# Designing an antibody against a Streptomyces LuxR-type regulator

The target is a LuxR C-terminal-related transcriptional regulator from Streptomyces, or possibly one domain of it.

Target sequence: MTTPAALTPRQRQVLVLAANGHGDTSIGHAIGISRATVRRHLQGAFGVLGVRDRTQAVAVALRLGEVALGDVRVPVTSPLGPQQTREGPSVAA

Starting antibody Fv, numbered sequentially along its heavy (H:) and light (L:) chains: VH: EVKLEESGGGLVQPGGSMKLSCVASGFTFSTSDINWVRQSPEKGLEWVAEIENSANSDVTYYAESVKGRFTISSDKSKRSVYLQMNNLRAEDTGIYFCSLDGLIEQYWGQGTLVTVSS VL: QAVVTQESALTTSPGETVTLTCRSSTGAVGDDHYPNWVQEKPDHLFTGLIGGTSLRAPGVPARFSGSLIGDKAALTITGAQTDDEAIYFCALQGDDYTVFGGGTKLTVL

Here is the predicted structure of the unmutated complex.
Amino acid sequence: MTTPAALTPRQRQVLVLAANGHGDTSIGHAIGISRATVRRHLQGAFGVLGVRDRTQAVAVALRLGEVALGDVRVPVTSPLGPQQTREGPSVAA
Amino acid sequence: EVKLEESGGGLVQPGGSMKLSCVASGFTFSTSDINWVRQSPEKGLEWVAEIENSANSDVTYYAESVKGRFTISSDKSKRSVYLQMNNLRAEDTGIYFCSLDGLIEQYWGQGTLVTVSS
Amino acid sequence: QAVVTQESALTTSPGETVTLTCRSSTGAVGDDHYPNWVQEKPDHLFTGLIGGTSLRAPGVPARFSGSLIGDKAALTITGAQTDDEAIYFCALQGDDYTVFGGGTKLTVL
Repeated sequence: MTTPAALTPRQRQVLVLAANGHGDTSIGHAIGISRATVRRHLQGAFGVLGVRDRTQAVAVALRLGEVALGDVRVPVTSPLGPQQTREGPSVAA
Repeated sequence: EVKLEESGGGLVQPGGSMKLSCVASGFTFSTSDINWVRQSPEKGLEWVAEIENSANSDVTYYAESVKGRFTISSDKSKRSVYLQMNNLRAEDTGIYFCSLDGLIEQYWGQGTLVTVSS
Repeated sequence: QAVVTQESALTTSPGETVTLTCRSSTGAVGDDHYPNWVQEKPDHLFTGLIGGTSLRAPGVPARFSGSLIGDKAALTITGAQTDDEAIYFCALQGDDYTVFGGGTKLTVL
């Protein structure tokens, strides 16, 4: 009997930022670690998820519930964003 | 099925300019880490420049030997990375490769020869 | 800037185990340098073998393994084959640069 491995909190944090369009350098700045360390966390996350690239990592993490859909933001510039965006971003316009 | 194809190399005089292209397929280009690396008999492999493509912004890095002379850029609609090389020197001579750093997979193109005659 | 040093040449025989090393002028090589290994065969055919110290790329034979040994990154070939005759480069990363070693020419006789 095997129990599925889970992402570490840091692996999840890095994946959430990647899912929100950040590259490795930007992720490092956001959480105060080196770019190489970001890549190390991504490599570890790929192993946990059984995936081979960043796009698949984000998709599979969402599919498995390791990253919540609520953690992935719809950009305010998205033409397909929530049609109630006028309620949320109307202050910013 | 990742493919990288370099082009644009050739002969150029010192002080001249040249633009290399790398056309990529088989991976998500908009979130990719693409490098230019050159090889010469004198220096072996030398990393030249890097572009981190991301949805929010692209970040670029350069080797000290090329800063101020070379510019890396990308065109996501064409799935292409470019290296604009200005003020070329004899020591810039070599075979230029683009490579994808996929963390666990690393792919290289076939290379394009740049010769700067002295 | 760091200088990355590799053995210039090594000779081994089919079936033997050989270890290539990768040293940095700035100190011990760790996981935070993201050591990776690339094989070059004629004519300028580059294949990535190992990323992030020890993770083997898909399709790379299991006889290739990566590790940290002492202060160096290492590539070990367990049971070398004649097809393994090639030049092997390591690369180390900092925050805003990558440095390649000079490459190790491996001869398998």

All structures and mutation effects described here come from computer prediction, not measurement.

## CDR-H3 and CDR-H2

Is binding to the target preserved in the H:L103P mutant?

No, it is predicted to fall sharply. In the starting design, H:Leu103 of CDR-H3 rests against target residues Arg39, Leu42 and Phe46. With proline, no reliable bound structure emerges, so there are no new contacts to compare. Proline has less reach and constrains the backbone, and either could spoil the fit to this largely nonpolar patch. Leucine stays.

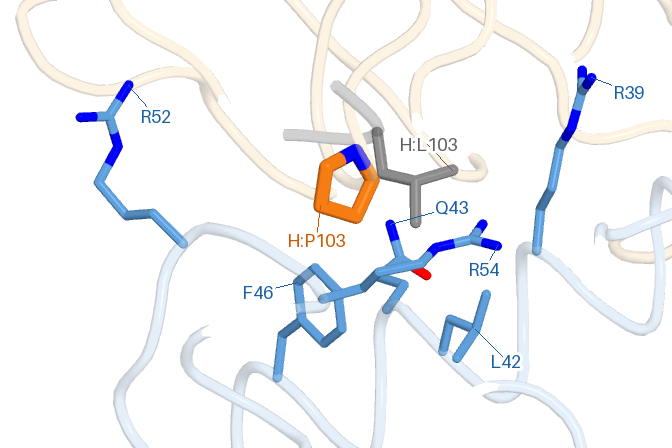
H:L103P near target Arg39, Leu42 and Phe46, with the old side chain in gray, the new one in orange and target residues in blue. Only one of the repeated predictions is pictured each time, with dashes for its possible hydrogen bonds; the description keeps to bonds found in a majority of the models.

What is the verdict on H:N56L: a help, a hindrance, or neither?

A help, by prediction. H:Asn56 in CDR-H2 hydrogen-bonds to the backbone of target Asn20 and Gly21. Leucine gives up these side-chain bonds but keeps the backbone-to-backbone bond and the packing with Gly21, and it also covers His22. Nearby, H:Glu52 settles against target Asp24. Covering this target loop seems worth more than polar bonds that water could supply equally well. This mutant becomes the parent sequence.

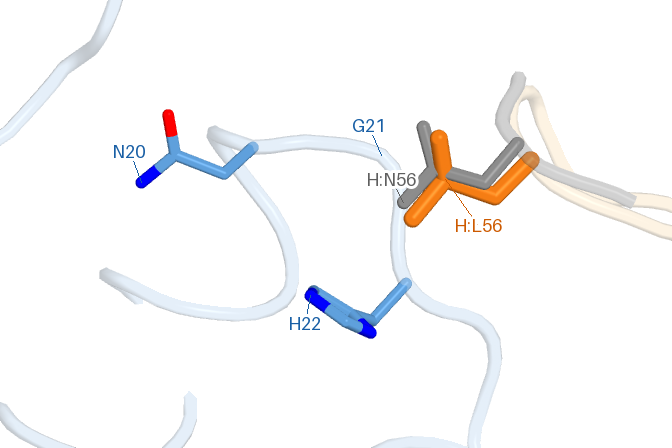
H:N56L beside target Asn20, Gly21 and His22.

Which binds more tightly, the H:L56S mutant or the parent sequence?

The parent sequence is expected to. Serine keeps the backbone-to-backbone bond with target Gly21 and adds another hydrogen bond to that backbone, but loses leucine's packing on Gly21 and His22. H:Glu52 also stops packing against target Asp24, while H:Asp33 comes close to that like charge. Leucine has now outdone two polar residues, which suggests that nonpolar bulk matters here, and it is retained.

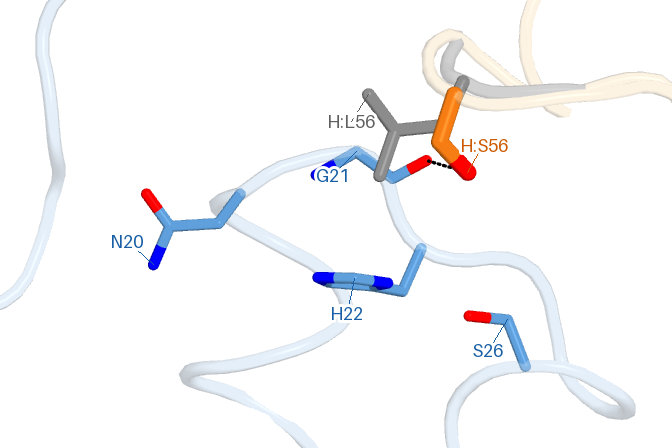
H:L56S with target Asn20, Gly21, His22 and Ser26.

Does binding survive in the H:E52N mutant?

No, the prediction is far worse. H:Glu52 hydrogen-bonds to the backbone of target Asp24 and Thr25 and to the Thr25 side chain, and it forms a salt bridge with Arg35, despite lying near Asp24's negative charge. With asparagine, the complex cannot be modelled with confidence. The mutation removes both charge and length, so it cannot tell us which matters more. Glutamate is kept.

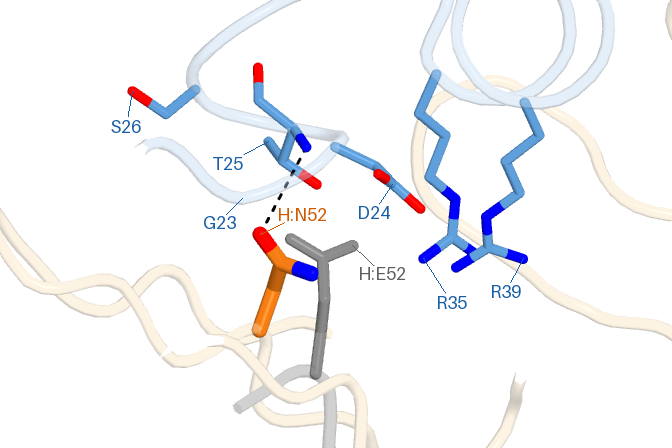
H:E52N among target Asp24, Thr25, Arg35 and Arg39.

## CDR-L1 and CDR-H2

Does L:Y34N help binding, hinder it, or do neither?

It helps, according to the prediction. The ring of L:Tyr34 in CDR-L1 lies against target Arg39 and Gln43, whereas the smaller asparagine hydrogen-bonds to Gln43. Elsewhere, H:Leu103 gains a backbone hydrogen bond to Gln43 and packing against target Arg54, and L:Asp31 pairs with target Arg40. Removing the ring may let both chains sit more comfortably on this helix. The mutation joins the parent sequence.

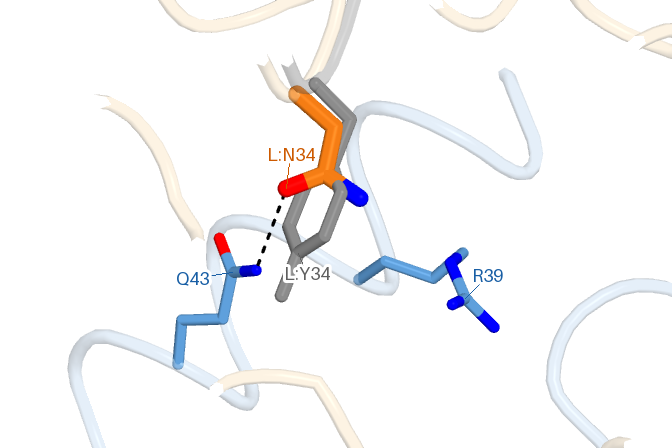
L:Y34N next to target Arg39 and Gln43.

Between the H:E50W mutant and the parent sequence, which holds the target more tightly?

The parent sequence does, in the model. H:Glu50 in CDR-H2 forms a salt bridge with target Arg35. Tryptophan lies against Arg35 and Arg39 instead, and a hydrogen bond from H:Thr28 to target Thr55 disappears. Aromatic rings can pair well with arginine, but this one apparently cannot make up for the lost charge. The mutation is dropped.

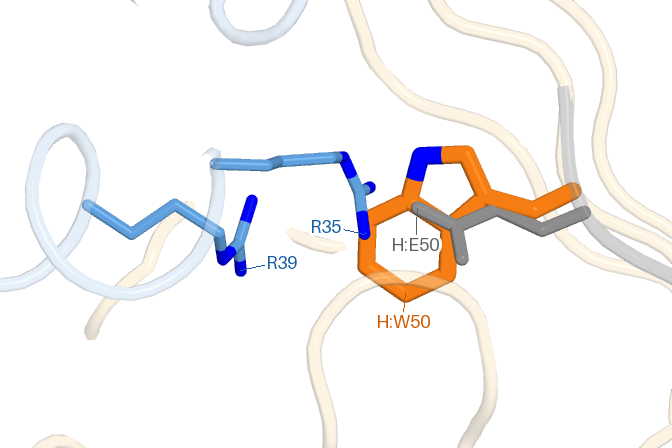
H:E50W facing target Arg35 and Arg39.

Is binding preserved in the H:E52D mutant?

No, a large loss is predicted. Aspartate keeps glutamate's hydrogen bonds to target Asp24 and Thr25, but loses the packing against them and the salt bridge with Arg35. H:Leu56 also loses its backbone bond to target Gly21, and H:Leu103 its contact with Arg54. Both shorter replacements fare badly, even this charged one, so glutamate's reach probably lets it engage Thr25 and Arg35 at once. It remains in place.

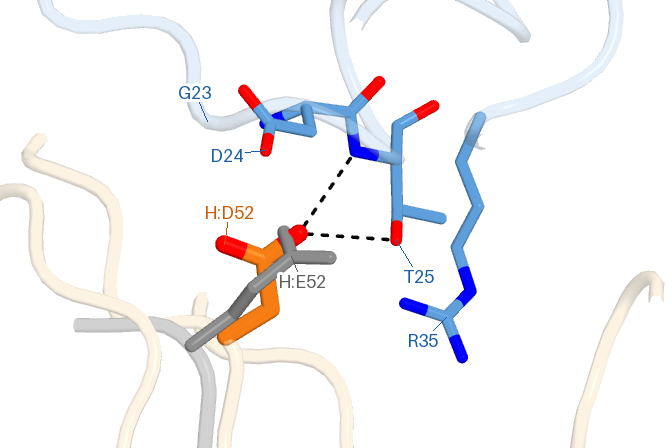
H:E52D with target Asp24, Thr25 and Arg35.

How would you judge H:S54E: help, hindrance, or neither?

A predicted hindrance. H:Ser54 in CDR-H2 hydrogen-bonds to the backbone of target Gly21. Glutamate instead lies against Gly23 and bonds to its backbone and to Ser26. Meanwhile H:Leu56 loses its backbone bond to Gly21 and its packing on Gly21 and His22. The longer side chain seems to win its own contacts at its neighbor's expense, and serine is kept.

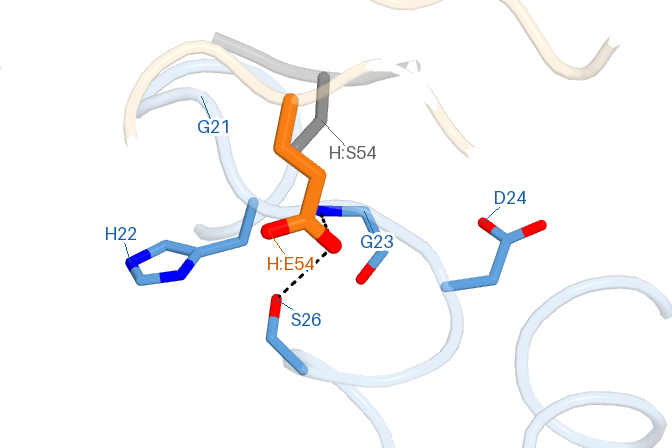
H:S54E near target Gly21, His22, Gly23 and Ser26.

## CDR-H3 and the target's arginines

Compare the H:E105G mutant with the parent sequence: which binds more tightly?

Neither; their predictions look equivalent. H:Glu105 lies against target Arg52 and forms a salt bridge with it. Glycine makes no lasting contact, but H:Ile104 now packs against Arg52. That may compensate, or the salt bridge may simply contribute little, as is common for ion pairs exposed to water. The parent sequence is unchanged.

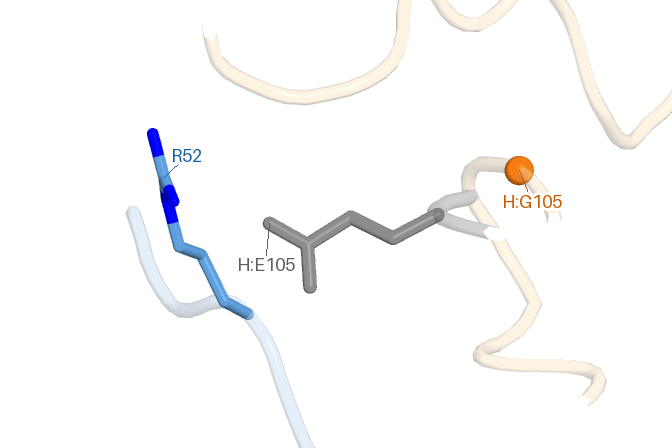
H:E105G beside target Arg52.

Does the H:D101G mutant retain binding?

No, predicted binding drops steeply. H:Asp101 forms a salt bridge with target Arg39, and glycine has no stable contact to offer. The losses spread along CDR-H3: H:Leu103 gives up its bond to target Gln43 and its contact with Arg54, and H:Ile104 leaves Phe46. Aspartate may both pair with Arg39 and help hold the loop in shape, whereas glycine could loosen it. Aspartate stays.

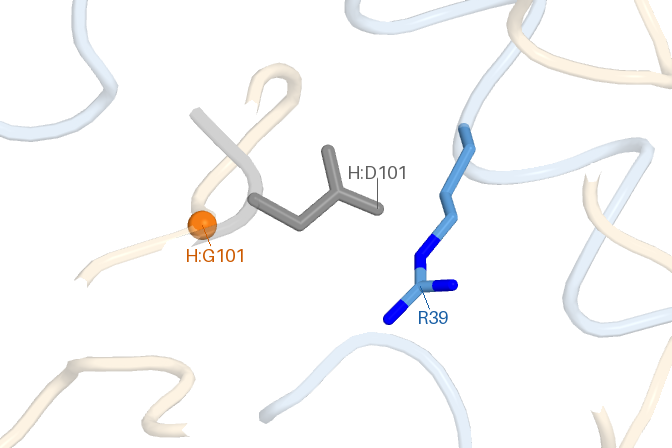
H:D101G beside target Arg39.

Is H:G102L a help, a hindrance, or neither?

A help, as computed. H:Gly102 only grazes target Phe46 and Arg52, and leucine does little more, also brushing Asp53. Elsewhere, L:Asp95 gains a hydrogen bond to the backbone of target Arg35, while H:Leu103 loses its contact with Arg54. These contacts do not clearly explain the gain, though replacing glycine might stiffen CDR-H3. The mutation is carried into the parent sequence.

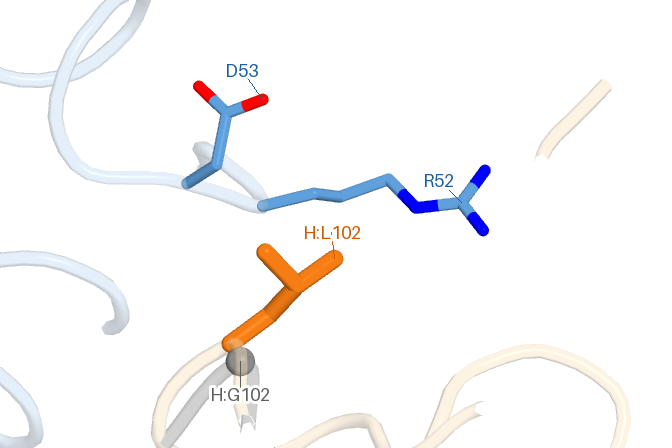
H:G102L near target Arg52 and Asp53.

## The light-chain edge

Which is the tighter binder, the L:G94D mutant or the parent sequence?

Neither stands out in the prediction. L:Gly94 in CDR-L3 has only a glancing contact with target Arg35, and aspartate finds no steady partner. L:Asp95 loses its hydrogen bonds with Arg35, and the salt bridge to target Arg39 passes from H:Asp101 to H:Glu52. That exchange may cushion the losses, and it hints that H:Asp101 matters for more than its salt bridge. Glycine is retained.

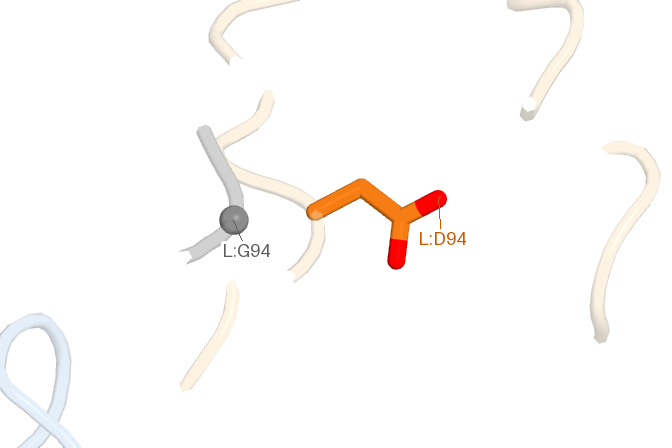
L:G94D, with no target residue close enough to be drawn.

Is binding maintained in the L:D96E mutant?

Yes, it is predicted to be essentially preserved. L:Asp96 in CDR-L3 just skims target Arg35, and the longer glutamate makes no persistent contact. The charge is the same and neither residue really engages the target, which probably explains the tie. The mutation is not adopted.

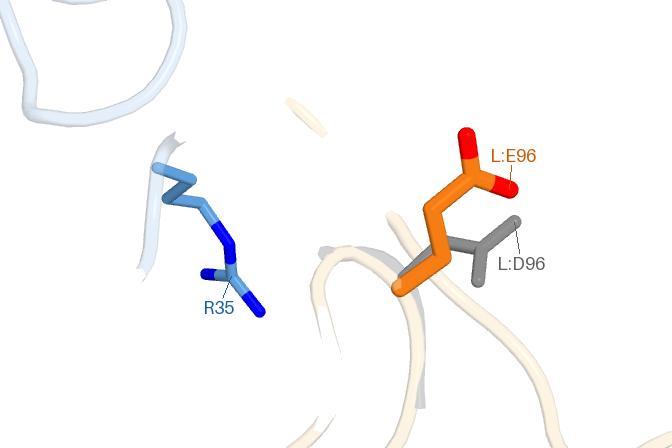
L:D96E near target Arg35.

And the verdict on L:D32Y: help, hindrance, or neither?

Neither, really, going by the prediction. At this CDR-L1 position, aspartate and tyrosine both make only marginal contact with target Ala36. Trading a charge for an aromatic ring apparently matters little so far out on the rim. The parent sequence keeps aspartate.

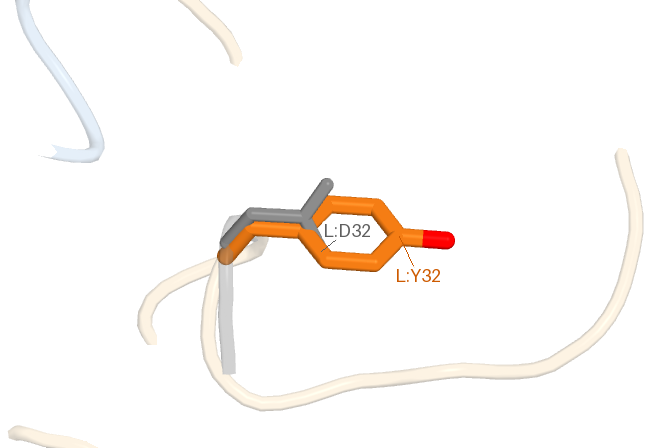
L:D32Y, with no target residue near enough to appear.

## Around target Gln43

Set the H:L103F mutant against the parent sequence: which binds more tightly?

The parent sequence, by a wide predicted margin. Phenylalanine touches target Arg39, Leu42 and Phe46 as leucine does, but packs against Gln43 in place of the backbone hydrogen bond. L:Asn34 also loses its bond to Gln43 and turns to the backbone of target Ala36. H:Glu52 stops packing against target Thr25, and L:Pro58 against Arg52. Together with the proline result, this suggests a site that needs leucine's particular shape, since being nonpolar is not enough. Leucine is kept.

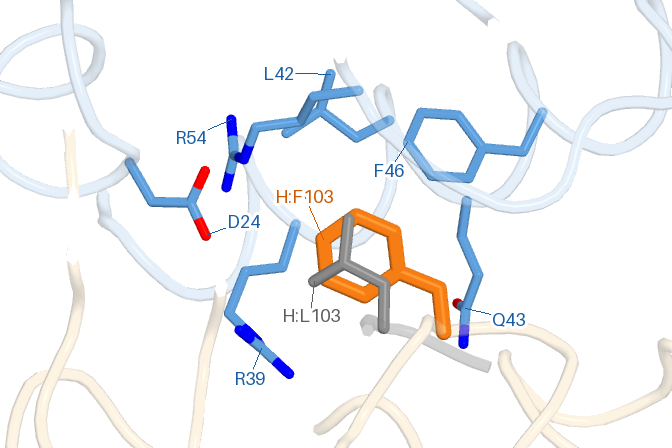
H:L103F among target Arg39, Leu42, Gln43 and Phe46.

Is binding preserved in the L:L55R mutant?

Yes, predicted binding is about the same. L:Leu55 in CDR-L2 rests against target Gln43. Arginine keeps that contact and adds a hydrogen bond to the Gln43 backbone. The cost of drawing a charged group out of water may cancel the benefit. The parent sequence stays as it is.

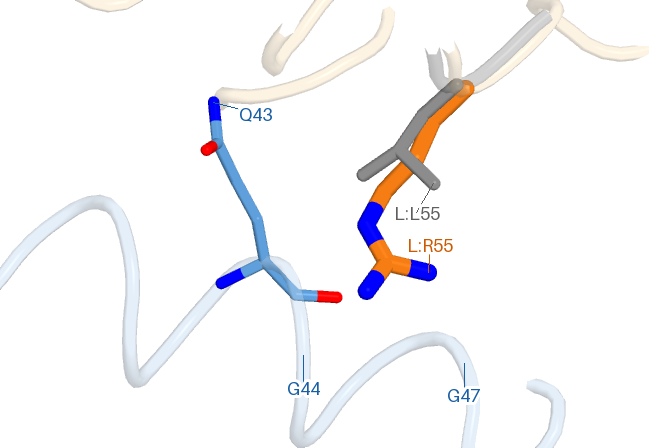
L:L55R near target Gln43, Gly44 and Gly47.

## The whole interface

The best design carries H:N56L, L:Y34N and H:G102L. Its interface is modelled with confidence, and it is predicted to bind far better than the starting antibody.

Final sequence: VH: EVKLEESGGGLVQPGGSMKLSCVASGFTFSTSDINWVRQSPEKGLEWVAEIENSALSDVTYYAESVKGRFTISSDKSKRSVYLQMNNLRAEDTGIYFCSLDLLIEQYWGQGTLVTVSS VL: QAVVTQESALTTSPGETVTLTCRSSTGAVGDDHNPNWVQEKPDHLFTGLIGGTSLRAPGVPARFSGSLIGDKAALTITGAQTDDEAIYFCALQGDDYTVFGGGTKLTVL

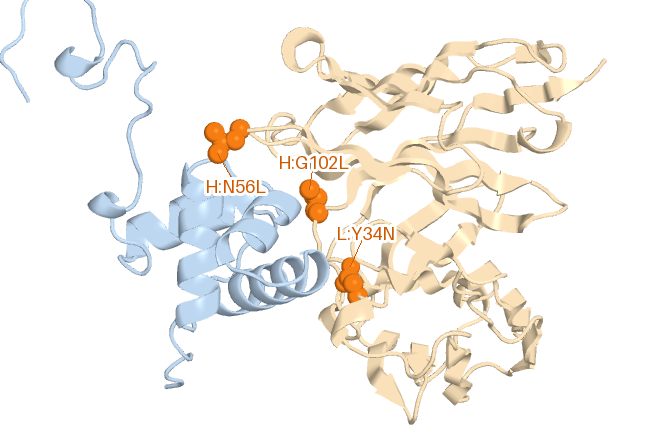
The final complex, with the target in pale blue, the binder in pale orange and side chains that differ from the start as orange spheres.

What does this target want from a binder?

The predictions favor acidic side chains facing target Arg35 and Arg39: H:Glu50, H:Asp101 and H:Glu52, which seems to need its full length to span Thr25 and Arg35. They favor leucine at H:103 against target Arg39, Leu42 and Phe46, and at H:56 over target Gly21 and His22, with a small serine nearby at H:54. A compact polar residue, L:Asn34, suits target Gln43. Leucine is also preferred to glycine at H:102, for reasons that remain unclear.

The predictions argue against shortening H:Glu52, removing the acid at H:50 or H:101, placing proline or phenylalanine at H:103, lengthening H:54 to glutamate, or using a small polar residue at H:56. The substitutions tried at H:105, L:32, L:55, L:94 and L:96 make little predicted difference. Throughout, a new contact is best judged alongside what happens to its neighbors.